The starting design is a nanobody modelled against the cobalamin biosynthesis protein CbiX from an unclassified Candidatus Omnitrophota, possibly a single domain of that protein.

Target: MKHFLVVSHGSRSPKTKQEMTALVAKLKEKVRSGQVSYAFLEIESPSIPQAVDNSVKEGAAEIVLVLNFLNPGRHVDEDVPRIVQEAQKKYPKVSFRITQPVGQHSKIVDLFLDMM

Starting nanobody: QVQLVESGGGLVQAGGSLRLSCAVSGRGVSRFDMGWFRQAPGKEREFVAGISGIGGSTYVADSAKGRFTISRDNAKNSVYLQMDSLKPEDTALYYCAAIDMWGVNPSLRPEEYDYWGQGTQVTVSS

Residues are numbered sequentially along each chain, not by an antibody scheme. All structures and outcomes here are computed, so a prediction rather than an assay decides how each mutant fares.

CDR3 lies along a target strand. Its W102 hydrogen bonds backbone to backbone with target I98, and rests against that residue and the helical V76, D77 and P81. Binder M101 lies against target R97, binder E112 forms a salt bridge with the same arginine, and binder V104 meets target Q88. From CDR2, I54 covers target P81, V84, Q85 and I98. In CDR1, R27 and the backbone of R31 reach Q100 in a target loop. This design is the first reference, and each mutant is made from, and compared with, the best design so far.

I54N ranks far worse, and the model finds no reliable placement for the nanobody. The CDR2 isoleucine covers a largely nonpolar patch between target helix and strand, which a small polar amide probably cannot bury as well.

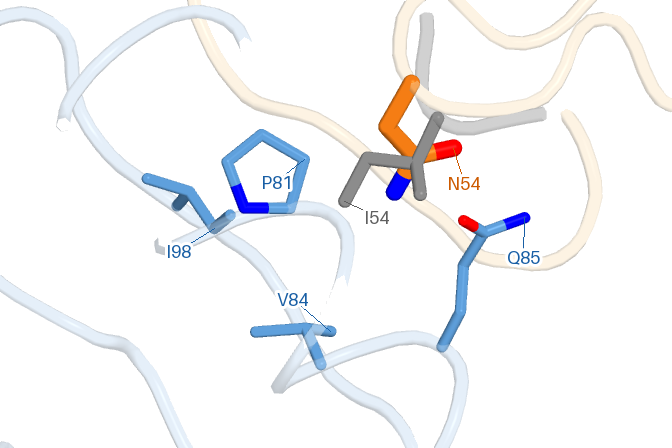
I54N laid onto the earlier design's pose near target P81, V84, Q85 and I98, with the old side chain gray, the new one orange and target residues blue. The close-ups each come from a single predicted structure, whose polar contacts are dashed; a bond that most other predictions lack is treated as absent in the text.

With G103D, the modelled interface deteriorates sharply and the pose becomes uncertain. The CDR3 glycine only grazes target F96. An aspartate may crowd the strand, or put a charge where it is poorly solvated.

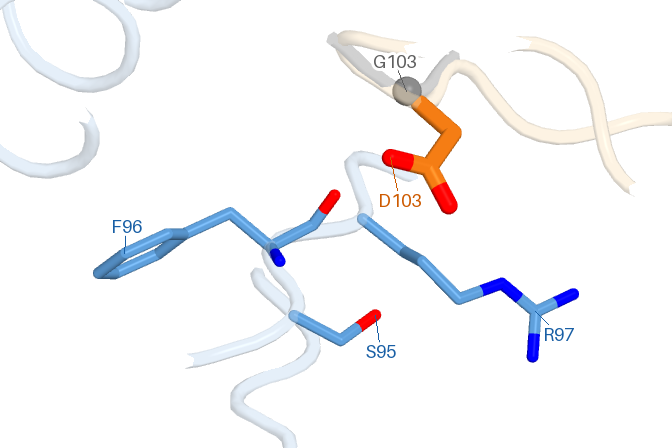
G103D beside target S95, F96 and R97.

I54W ranks about level with the reference. The tryptophan keeps target P81 and Q85, adds R82 and hydrogen bonds to the backbone of D77. It gives up target V84 and I98, and binder W102 also loses its packing against I98. Gains and losses appear to cancel, and I54 stays.

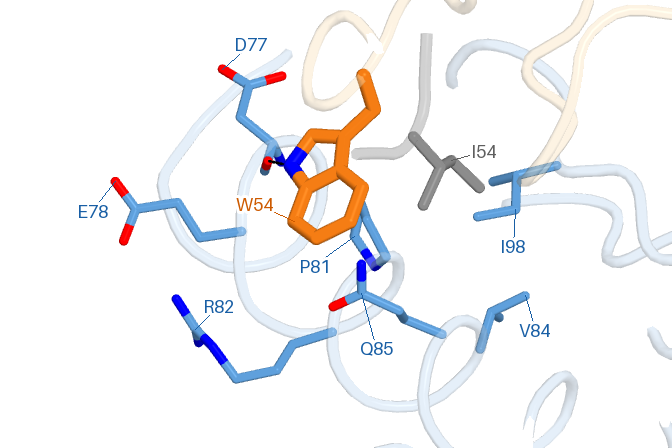
I54W among target D77, P81, R82, V84, Q85 and I98.

E112F is much less likely to bind, by the model, which no longer settles on a pose. A phenyl ring cannot replace the salt bridge from this CDR3 glutamate to target R97, suggesting that the charge pair helps hold the loop in place.

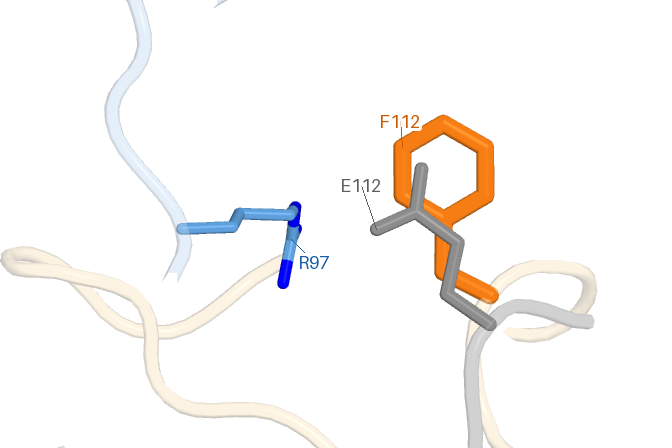
E112F next to target R97.

F32H ranks higher. The CDR1 phenylalanine has no consistent contact with the target, and the histidine only brushes target Q100. Nearby, however, binder R31 gains a hydrogen bond to target Q104, and binder M101 comes to rest against target I98. The benefit looks indirect, perhaps because a smaller, more polar ring lets its neighbours settle. This mutant becomes the reference.

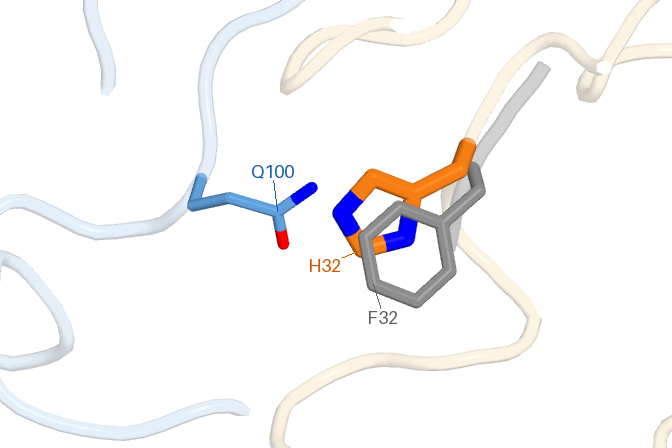
F32H near target Q100.

L108F is expected to be a much weaker binder. Neither side chain at this CDR3 position holds a contact with the target, yet the interface shifts. Binder R31 loses a salt bridge with target D77 and its hydrogen bonds to target Q100. New contacts run from binder R31 to the D77 backbone, from binder W102 to target V76, and from the backbone of binder N105 to target R97, but they do not compensate. The larger ring may distort the loop from within.

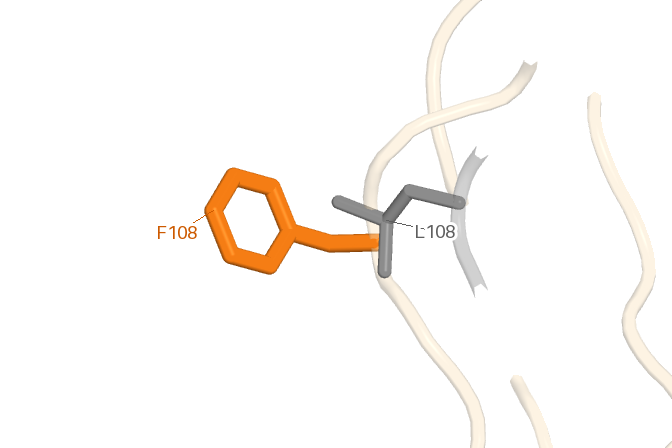
L108F, with no target residue close enough to be drawn.

S107Y ranks far lower. The CDR3 serine scarcely reaches target R97, whereas the tyrosine lies against it and hydrogen bonds to both R97 and target E62. The backbone of binder N105 also bonds to R97. Meanwhile, binder M101 comes away from target V64 and R97, and the backbone of binder R31 releases target Q100. The tyrosine seems to win its contacts by displacing more useful ones.

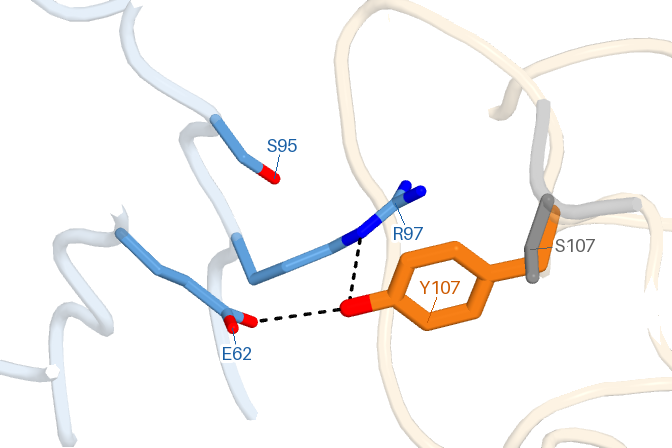
S107Y with target E62, S95 and R97.

For D100L the modelled interface deteriorates greatly, leaving no dependable pose. This CDR3 aspartate makes only glancing contact with target Q100, so contacts do not explain the size of the loss. It may support the shape of the loop in a way leucine cannot.

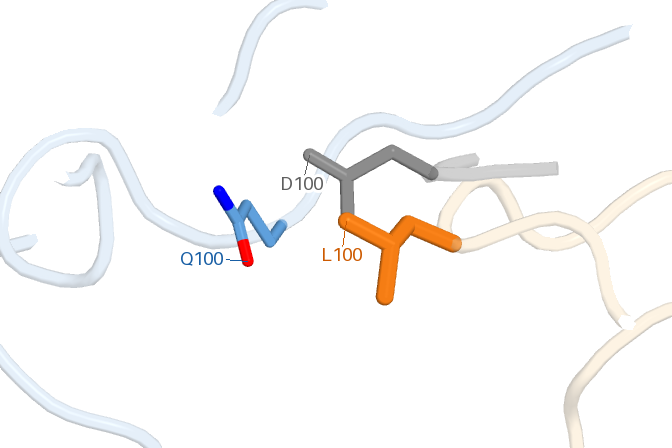
D100L near target Q100.

R31G ranks far worse, and the model cannot place it with confidence. In the reference, this CDR1 arginine pairs with target D77 and hydrogen bonds to target Q100 and Q104, while its backbone also holds Q100. Glycine removes the side chain that spans this polar patch and probably loosens the backbone too.

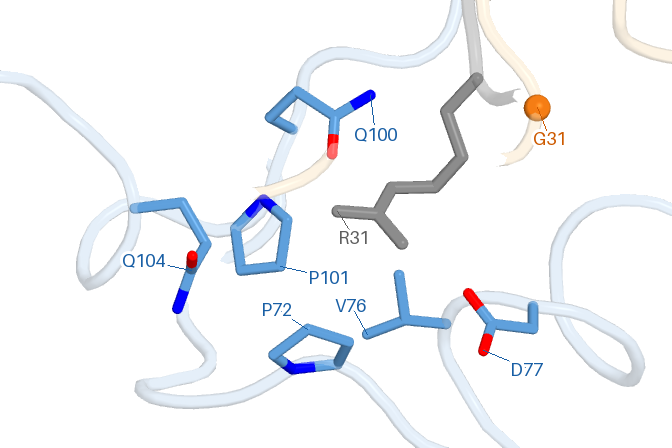
R31G with target D77, Q100, Q104 and their neighbours.

By the model, V104Y is far less likely to bind, and its pose is unresolved. The CDR3 valine sits against Q88 on the target helix. A tyrosine is plausibly too large to fit there without moving the loop.

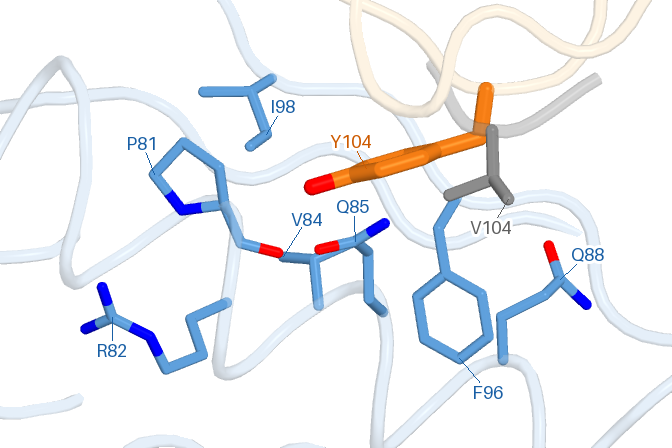
V104Y laid onto the earlier design's pose, near target V84, Q85, Q88 and F96.

With G103S, the modelled interface improves. The glycine just skims target F96 and R97, while the serine packs against R97. The backbone of binder D100 gains a hydrogen bond to target Q100 and binder V104 reaches target Q85, although binder D33 loses a salt bridge with R97. Taken with G103D, this suggests room for a small neutral side chain but not a larger charged one. The reference is now F32H+G103S.

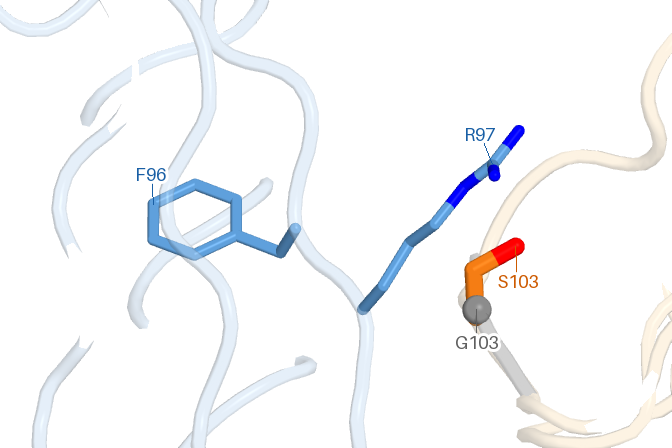
G103S beside target F96 and R97.

I54F is expected to be a far weaker binder, with no trustworthy pose. The isoleucine it replaces lies on target P81, Q85 and I98, so nonpolar character alone is evidently not enough. Size alone is no explanation either, since tryptophan is tolerated in the starting design. A flat ring may fit this patch poorly, with tryptophan compensating through a hydrogen bond that phenylalanine cannot make.

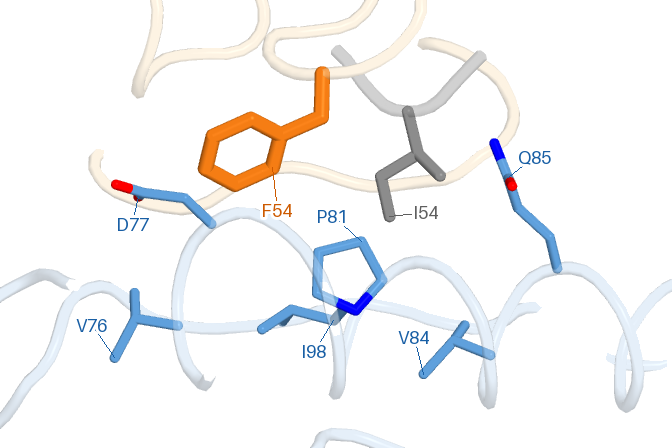
I54F among target P81, V84, Q85 and I98.

I99D ranks better. The CDR3 isoleucine makes no lasting contact with the target, whereas the aspartate forms a salt bridge with target R97, joining binder E112. Binder I54 regains target V84, binder R27 shifts from target Q104 to Q100, and binder W102 gives up packing on target D77 while adding a hydrogen bond to the I98 backbone. The new charge pair is the likeliest source of the gain. The reference becomes F32H+G103S+I99D.

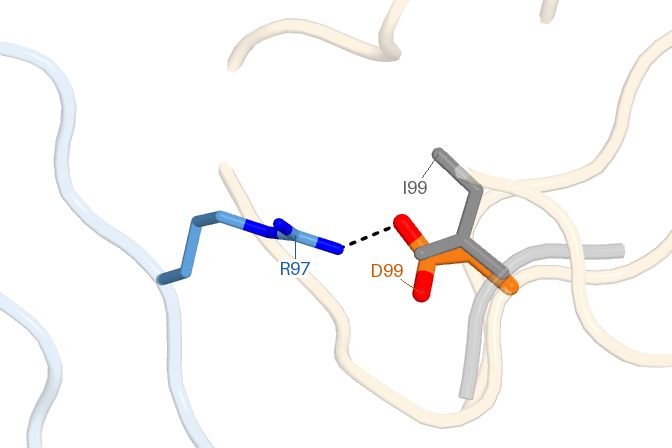
I99D next to target R97.

The modelled interface deteriorates markedly with H32E. The glutamate hydrogen bonds to target Q100, which the histidine only brushes, and binder W102 gains contact with target T99 and Q100. But binder R27 leaves Q100, and binder R31 loses both its backbone bond to Q100 and its bond to target Q104. The acid may compete with these CDR1 neighbours or draw the arginines away.

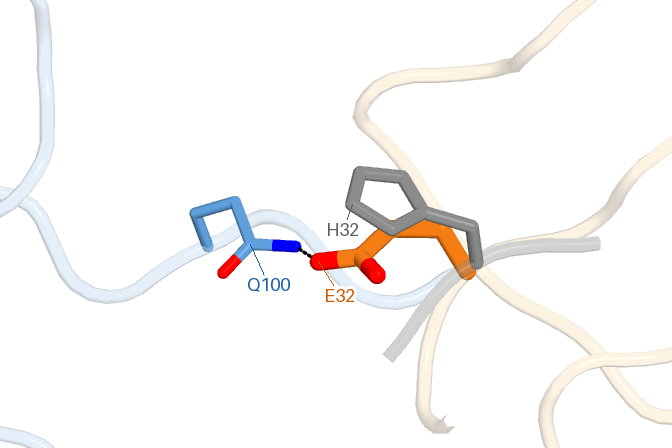
H32E near target Q100.

N105G ranks much lower. The CDR3 asparagine hydrogen bonds to target Q88, and glycine keeps no regular contact. Losing that bond, perhaps along with added loop flexibility, would account for the drop.

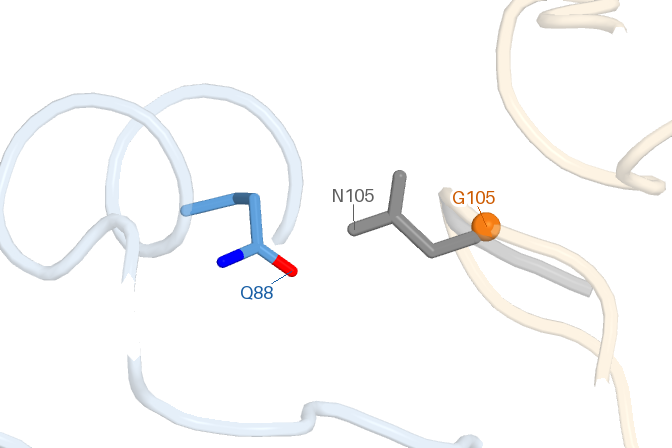
N105G near target Q88.

D99V is less likely to bind, by the model. The salt bridge to target R97 gives way to a faint touch from the valine. Both valine and isoleucine trail aspartate here, which supports charge as the useful property.

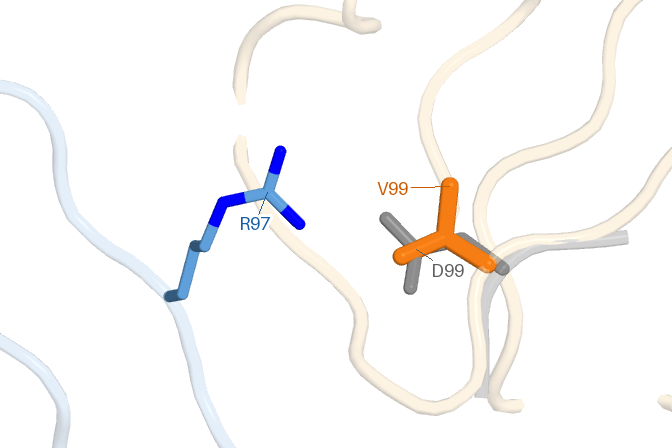
D99V next to target R97.

The best design overall is F32H+G103S+I99D, which ranks far above the start and has a confidently predicted interface.

Final nanobody: QVQLVESGGGLVQAGGSLRLSCAVSGRGVSRHDMGWFRQAPGKEREFVAGISGIGGSTYVADSAKGRFTISRDNAKNSVYLQMDSLKPEDTALYYCAADDMWSVNPSLRPEEYDYWGQGTQVTVSS

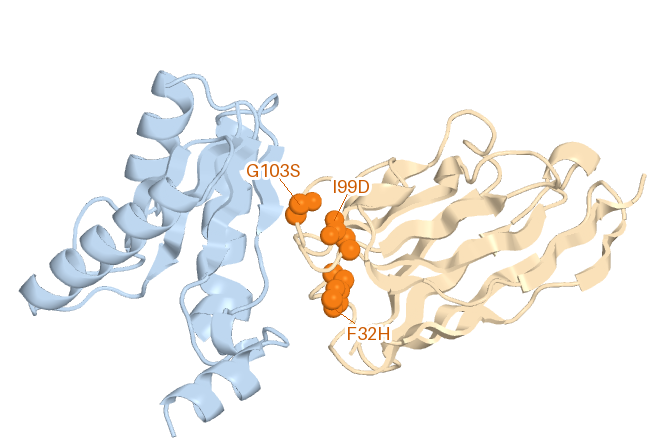
The whole final complex, with the target pale blue, the binder pale orange and the side chains that differ from the start as orange spheres.

Against this target, the predictions favor a CDR3 that follows the strand at R97 and I98. Binder M101 and W102 supply nonpolar bulk and W102 adds backbone pairing, though neither is tested by substitution. Target R97 is best met by acids at binder positions 99 and 112, with a small neutral serine alongside at 103. The target helix suits a compact valine at binder 104, a hydrogen-bonding asparagine at 105 and a branched isoleucine at 54, where tryptophan does no better. The polar patch of target D77, Q100 and Q104 calls for arginine at binder 31, with histidine next to it.

On the binder, the predictions argue against aromatic rings at 104, 107, 108 and 112, asparagine or phenylalanine at 54, acids at 32 or 103, and glycine at 31 or 105. They also favor keeping D100 and L108, although neither side chain does much directly at the target. A new hydrogen bond tends not to pay when it comes at the cost of the contacts made by binder R31 and M101.